Designing a minibinder for a bacterial GCN5 N-acetyltransferase

The target is a bacterial GCN5 N-acetyltransferase: MNFVFPHPLDTPRLRLRTFREEDAAPLFAMMSDPEVMRYWNTPPWTTPAQAREAILRDSQALADGEYLNLAIERREDGQLLGSCILFHFEKGSRRAELGYCLARAAQGRGYMGEALRRLLAFAFDEIDLNRLEAEIDPRNRPSAASLERLGFRQEGLLAQRWIVSGEVSDSALYGLLAEHWRNR

The starting design is a 67-residue minibinder: MEQVVVPDVRLPEEIRELVRENPDGDYLARLRAEVRFPGSDEFREADVFVKAYFYKGEVRAIGMAER

Modelled complex:
């Protein structure tokens, strides 16, 4: 029994696809960068082996229907720009959480909005989710602005939700319903 | 039993051909195949989770298996 992901999710400039062995070095460079990881709920990676292990773990999770972590590739040159993920599926409630990350050099060029619009179309229109959630550090204004442009609304604030490498941070909770996505 | 990454997996030829025919996709499967574990010079048969794909004209494969 095999699983094939036959059609990546394409945009004019981007391809959202599974991670592959050749992504390990640029993935590690991105995930080990403290500025990229500034508002993440886990510390930056410290060993290159973490990238290869993550690629295989993500592939097992995809095959098992657990979560979907996608590389954001620029179609023009094949460069890895970042990642986006659908995870924490609650299938009975048709709900999931999303996350995303861009390499430092890819930021500020509209790539994240372009990638996430395609991921939202997949989530709502292709696999029929009813609700997406996102959790961000409220100090991460660029991320908040990206979610708001996509139609997400802040629904809560969780005080001191994370302690990462000794730093305490809050979380802002964002939600988007399928009804609001379709009526955009 | 510890799962480890095995970068050397001997895929059956019919699977290699399937991968060539689907150059935009990934082949993900649990199968019994010969693999070379890290630190070993020889292949041995194991139950392996395989990821295989077409990249720059070649079939690439990596896996995860218990020692």
């Amino acid at each position: 029994m095999n699983f094939v992901f036959p059609h990546p999710l394409d945009t004019p400039r981007l391809r959202l696809r599974t991670f592959r062995e050749e992504d390990a070095a640029p993935l590690f460079a991105m995930m080990s960068d403290p500025e990229v990881m500034r508002y993440w709920n886990t510390p930056p990676w410290t060993t290159p082996a973490q990238a290869r292990e993550a690629i295989l773990r993500d592939s097992q999770a995809l095959a098992d229907g657990e979560y979907l972590n996608l590389a954001i590739e620029r179609r023009e040159d094949g460069q890895l720009l970042g990642s986006c993920i659908l995870f924490h599926f609650e299938k009975g409630s048709r709900r999931a959480e999303l996350g995303y990350c861009l390499a430092r050099a890819a930021q500020g060029r509209g790539y994240m909005g372009e990638a996430l619009r395609r991921l939202l179309a997949f989530a709502f229109d292709e696999i029929d989710l009813n609700r997406l959630e996102a959790e961000i550090d409220p100090r991460n204004r660029p991320s908040a602005a990206s979610l708001e442009r996509l139609g997400f609304r802040q629904e809560g604030l969780l005080a001191q939700r994370w302690i990462v490498s000794g730093e305490v941070s809050d979380s802002a909770l964002y939600g988007l319903l399928a009804e609001h996505w379709r009526n955009r | 039993m510890e799962q480890v990454v095995v970068p050397d997996v001997r895929l059956p030829e019919e699977i290699r051909e399937l991968v060539r025919e689907n150059p935009d996709g990934d082949y993900l499967a649990r199968l019994r195949a010969e693999v070379r574990f890290p630190g070993s010079d020889e292949f041995r048969e194991a139950d392996v989770f395989v990821k295989a794909y077409f990249y720059k004209g070649e079939v690439r494969a990596i896996g995860m298996a218990e020692r």

The site includes the target's N-terminal strand (M1 to F5), the loop after it, a stretch from R15 to E22, and a helix running through R52 to D64. The binder meets it mostly with residues on its own strands.

All structures and binding effects here are model predictions, and experiments might show something different. Every replacement is in the binder, and each mutant is compared with the baseline, the best design up to that point.

1. The first replacement is L to F at position 28, a strand residue that pairs its backbone with the target's F3 and packs against F3, S59, L62 and A63. The change is predicted to diminish binding. The ring keeps those partners, but the binder's G25 and K51 lose hydrogen bonds to the target's R20 and S59, respectively. The extra bulk may shift its neighbors, so L28 stays.

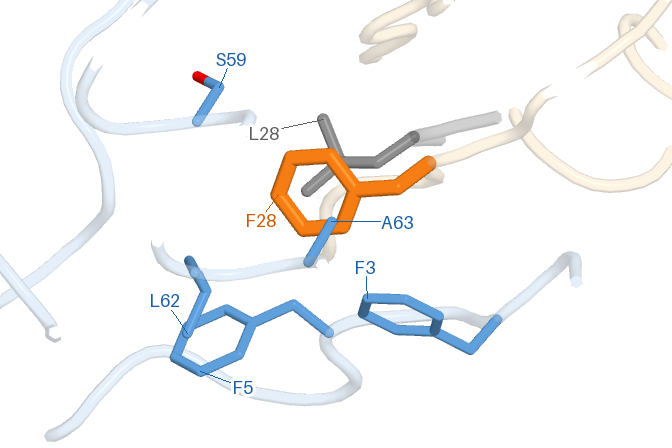
L to F at position 28 near the target's F3, F5, S59, L62 and A63, with the old side chain gray, the new one orange and target residues blue. Here and below, any dashes link polar atoms that lie close in one sampled model; the text counts only contacts that most of the models share.

2. This mutant combines D to S at position 26 with M to R at position 64. D26 hydrogen-bonds to the target's T18 and forms a salt bridge with R20, while M64 rests on the target's L56. Together they are predicted to destabilize the complex severely, and no reliable binding pose emerges. Losing a salt bridge or putting a charge beside leucine could each be costly.

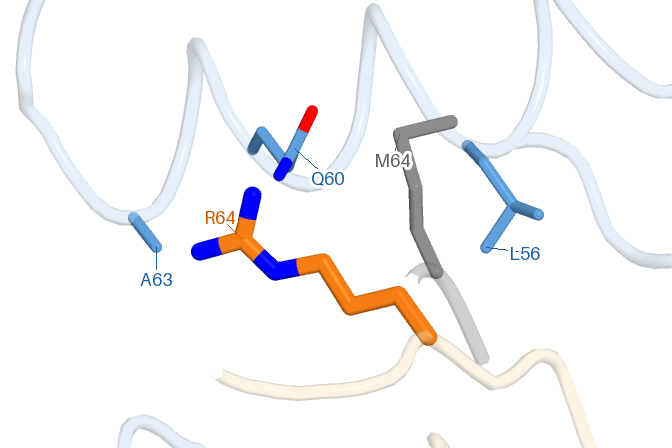
M to R at position 64, overlaid on the baseline's pose, with the target's L56, Q60 and A63.

3. Next come D to E at position 24 and K to I at position 51. D24 pairs with the target's R15. K51 hydrogen-bonds to the target's T18, S59 and F19 backbone, and lies against R20 and I55. Predicted binding falls sharply, and the binder cannot be placed with confidence. Isoleucine's side chain cannot make lysine's hydrogen bonds, a plausible cause, though E24 may contribute.

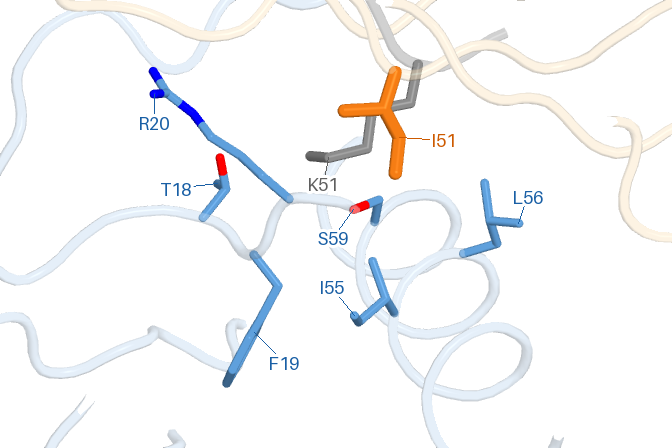
K to I at position 51 among the target's T18, F19, R20, I55, L56 and S59.

4. V to F at position 5 changes a strand residue that sits against R52 and L56 on the target's helix. This replacement is predicted to destabilize the complex. The ring touches the same residues as valine, so the contacts offer no clear explanation.

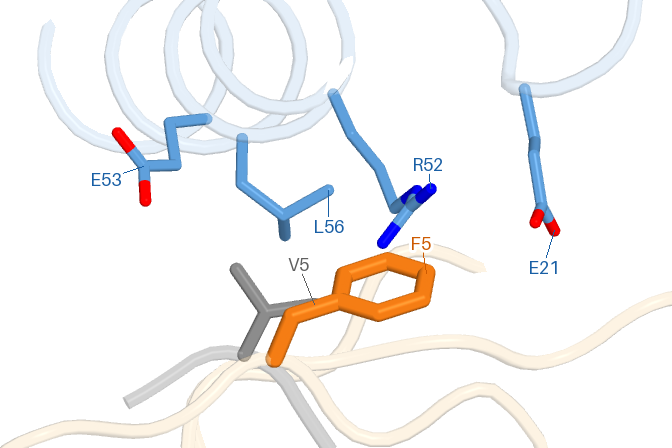
V to F at position 5 beside the target's E21, R52, E53 and L56.

5. Here R to P at position 30 accompanies K to H at position 51. R30 forms a salt bridge with the target's D64, and K51 bonds to the target's T18, F19 and S59. The pair is predicted to diminish binding. P30 only grazes the target's N2, while H51 keeps the S59 bond but loses those to T18 and F19. These losses could matter, as could proline's poor fit in a strand.

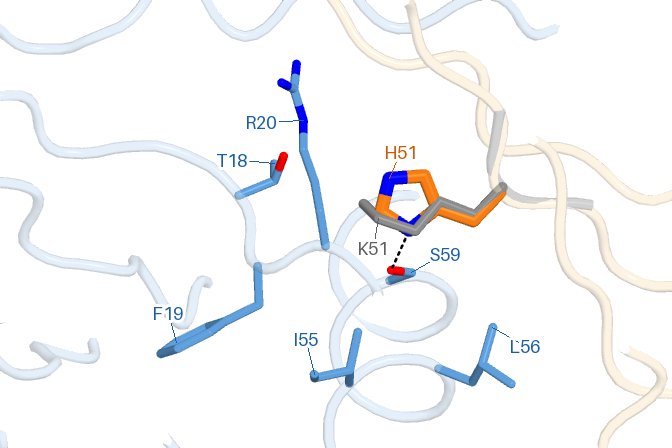
K to H at position 51 with the target's T18, F19, R20, I55, L56 and S59.

6. K to N at position 51 is paired with I to M at position 62. K51 reaches the target's T18, F19, R20, I55 and S59, while I62 touches only L56. The mutant is predicted to stabilize the complex and becomes the baseline. N51 retains the bonds to the target's F19 backbone and S59, and M62 spreads across R20, E21, R52, I55 and L56. Flexible methionine may fill space that the shorter asparagine frees, although neither replacement is tested alone.

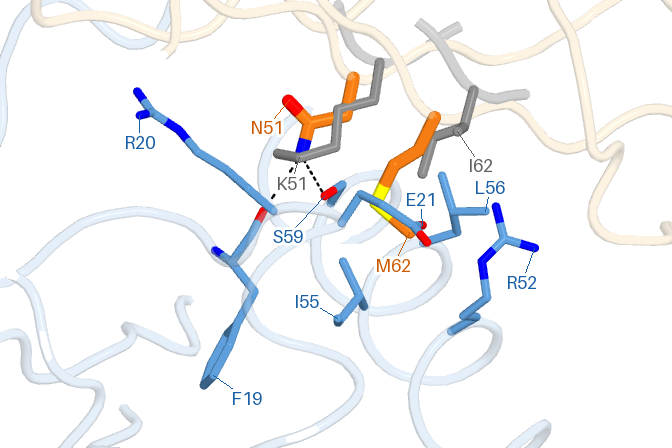
K to N at position 51 and I to M at position 62, with the target's F19, R20, E21, R52, I55, L56 and S59.

7. The replacements are V to A at position 6 and Y to S at position 53. V6, in a loop, just brushes the target's R52. Y53 lies against the target's R20 and E22 and hydrogen-bonds to E22 and the E21 backbone. A large drop in binding is predicted. S53 keeps only the R20 contact, and the binder's R60 loses its salt bridge to E22. Since position 6 contributes little contact either way, removing tyrosine is the likelier cause.

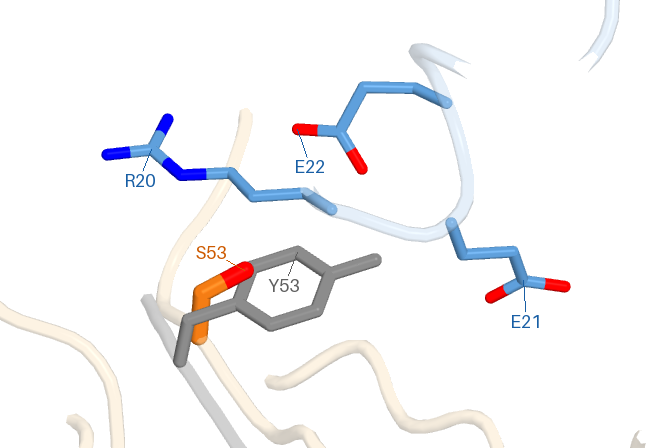
Y to S at position 53 facing the target's R20, E21 and E22.

8. L to F at position 28 now comes with N to Q at position 51. L28 sits among the target's F3, S59, L62 and A63, and N51 bonds to F19 and S59. This combination is predicted to destabilize the complex. Both new residues preserve those interactions, but the binder's M62 slips off the target's R20. Enlarging both side chains near the target's S59 may crowd the area.

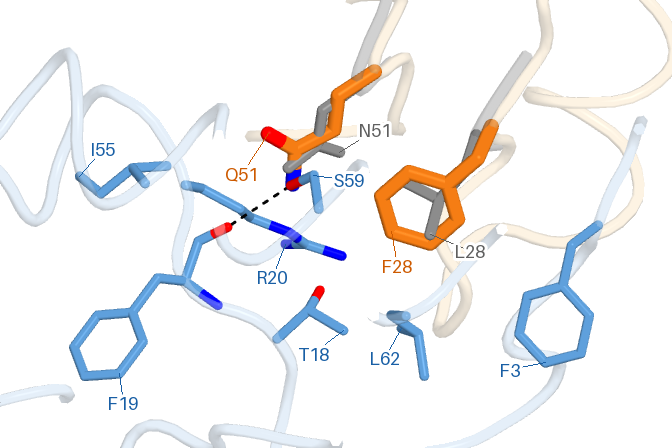
L to F at position 28 and N to Q at position 51, with the target's F3, T18, F19, R20, I55, S59 and L62.

9. D to S at position 26 is tried alone. In this baseline, D26 pairs its backbone with the target's F5, hydrogen-bonds to T18 and forms a salt bridge with R20. Serine is predicted to boost binding and is carried forward. The salt bridge goes, but the F5 and T18 bonds remain, and the binder's D24 and Y55 gain packing on the target's P8 and R20, respectively. A small polar group seems to fit better. This points to R64 as the trouble in mutant 2, though the baseline was different then.

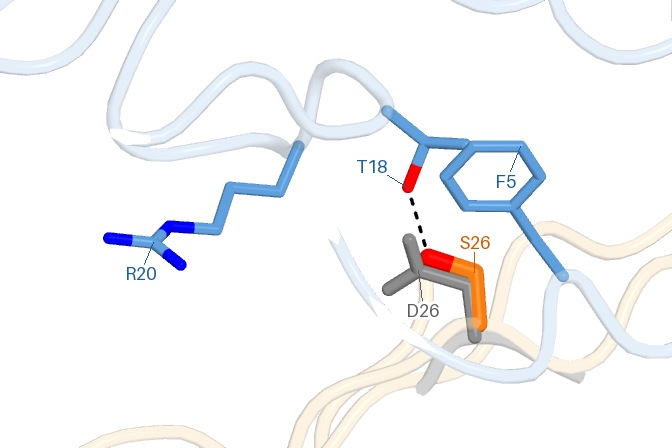
D to S at position 26 next to the target's F5, T18 and R20.

10. This mutant has F to V at position 49 and M to W at position 64. F49 covers L56, S59, Q60 and A63 on the target's helix, and M64 also touches L56. The complex is predicted to be strongly destabilized. V49 scarcely reaches Q60, while W64 finds no partner beyond L56. Uncovering the helix probably hurts, but tryptophan's bulk may share the blame.

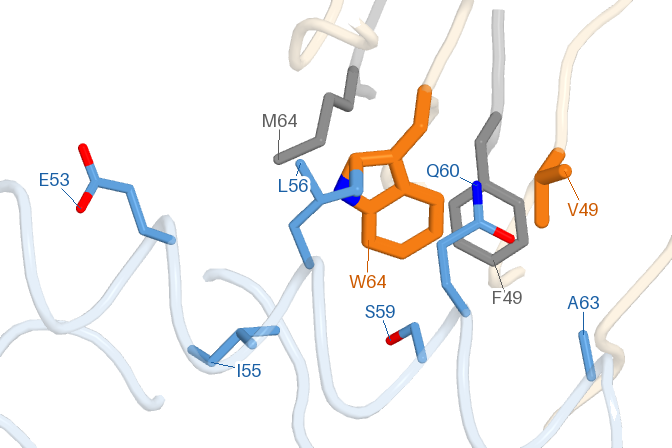
F to V at position 49 and M to W at position 64, with the target's E53, I55, L56, S59, Q60 and A63.

11. G to A at position 25 is combined with L to F at position 28. G25, in a loop, makes only faint contact with the target's F5 and P6, and L28 packs on F3, S59, L62 and A63. The pair is predicted to boost binding, giving a new baseline. A25 settles against the target's P6 and F28 adds T18, although the binder's D24 and Y27 let go of the target's R15 and N2. Unlike in mutants 1 and 8, the ring has A25 and S26 nearby, which may help accommodate it. Alternatively, alanine may supply the gain.

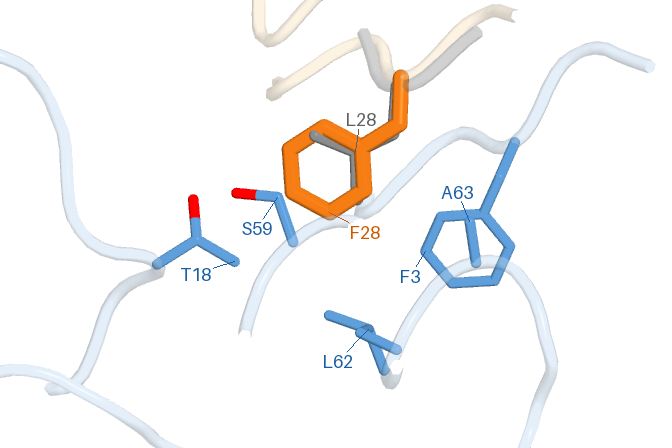
L to F at position 28 with the target's F3, T18, S59, L62 and A63.

12. F to N at position 49 and Y to Q at position 53 swap aromatic rings for amides. F49 lies on the target's helix from L56 to A63, and Y53 engages R20 through E22. The mutant is predicted to diminish binding greatly, leaving no dependable pose. As mutants 7 and 10 also suggest, smaller side chains probably cannot cover these surfaces.

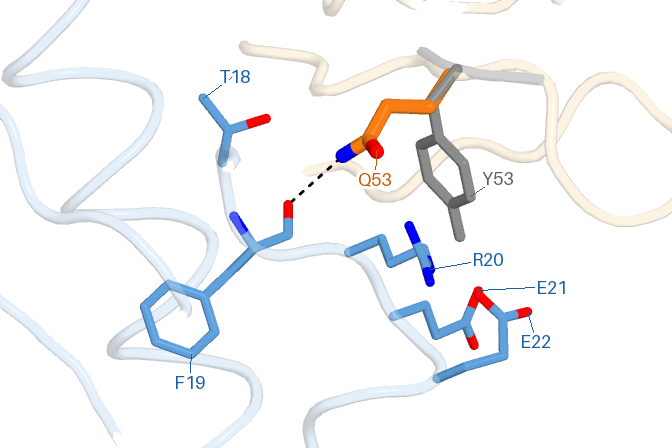
Y to Q at position 53 near the target's T18, F19, R20, E21 and E22.

13. R to K at position 30 joins Y to H at position 55. R30 pairs its backbone with the target's M1 and forms a salt bridge with D64, while Y55 rests on the target's R20 and E22. Predicted binding is essentially unchanged, and the baseline stays. K30 trades its predecessor's contacts for a backbone hydrogen bond with the target's N2, and H55 keeps only E22. These positions appear tolerant of similar residues, unless the effects cancel.

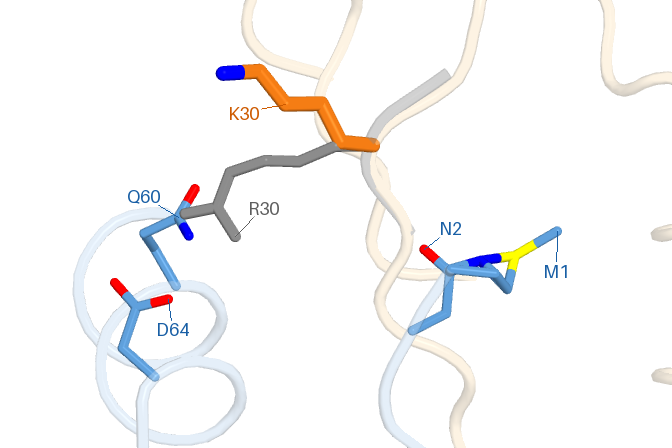
R to K at position 30 beside the target's M1, N2, Q60 and D64.

14. F to W at position 28 enlarges the ring nestled among the target's F3, T18, S59, L62 and A63. This replacement alone is predicted to destabilize the complex drastically, with no convincing pose. Tryptophan is probably too large for the space between strand and helix.

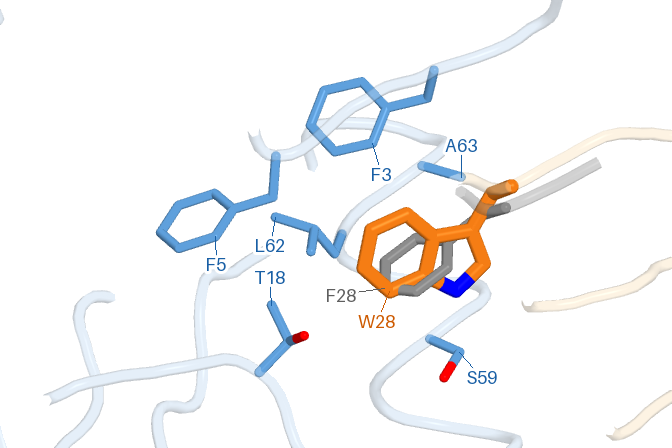
F to W at position 28 among the target's F3, F5, T18, S59, L62 and A63.

15. This mutant carries F to Y at position 28 and F to I at position 49. F28 spans the target's F3, T18 and helix, and F49 covers L56, S59, Q60 and A63. Binding is predicted to diminish steeply. Y28 gains a hydrogen bond to the target's T18 but stops packing on F3 and A63, and I49 retains only Q60. The new bond apparently cannot repay the lost packing.

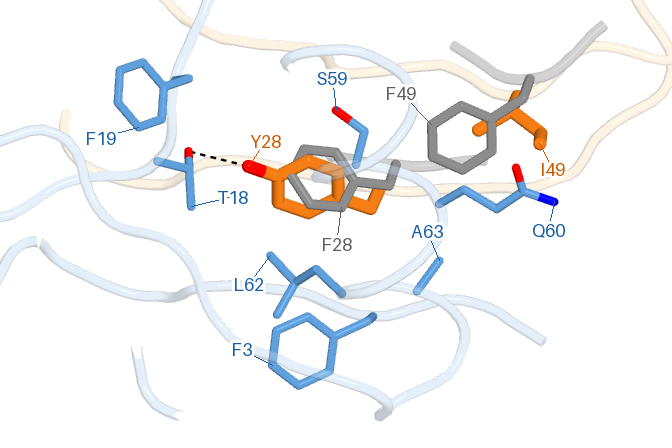
F to Y at position 28 and F to I at position 49, with the target's F3, T18, F19, S59, Q60, L62 and A63.

The best design overall is mutant 11, carrying A25, S26, F28, N51 and M62. It has a confidently modelled interface and is predicted to bind far better than the start: MEQVVVPDVRLPEEIRELVRENPDASYFARLRAEVRFPGSDEFREADVFVNAYFYKGEVRAMGMAER

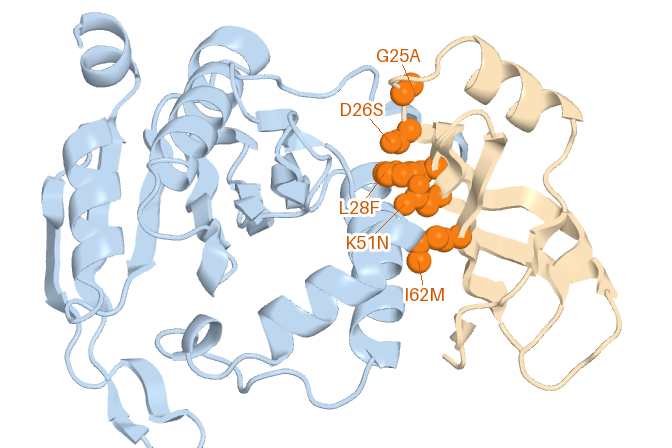
The final complex, with the target pale blue, the binder pale orange and side chains that differ from the start as orange spheres.

For this target, the predictions favor a binder strand that pairs with the target's M1, F3 and F5 through positions 30, 28 and 26. Position 26 prefers small, polar serine to aspartate. Position 28 suits leucine, or phenylalanine alongside A25 and S26. Against the target's helix, they favor phenylalanine at 49, valine at 5 and methionine at 62 and 64. The best design also uses asparagine at 51 to bond with the target's F19 and S59, and tyrosine at 53 to engage R20 through E22, backed by the binder's R60.

The predictions argue against tryptophan at 28 and phenylalanine at 5. On weaker evidence from paired replacements, they also discourage shrinking the rings at 49 and 53, tyrosine at 28, proline at 30, isoleucine at 51, and arginine or tryptophan at 64. Close packing and well-placed hydrogen bonds seem to matter more here than keeping every salt bridge.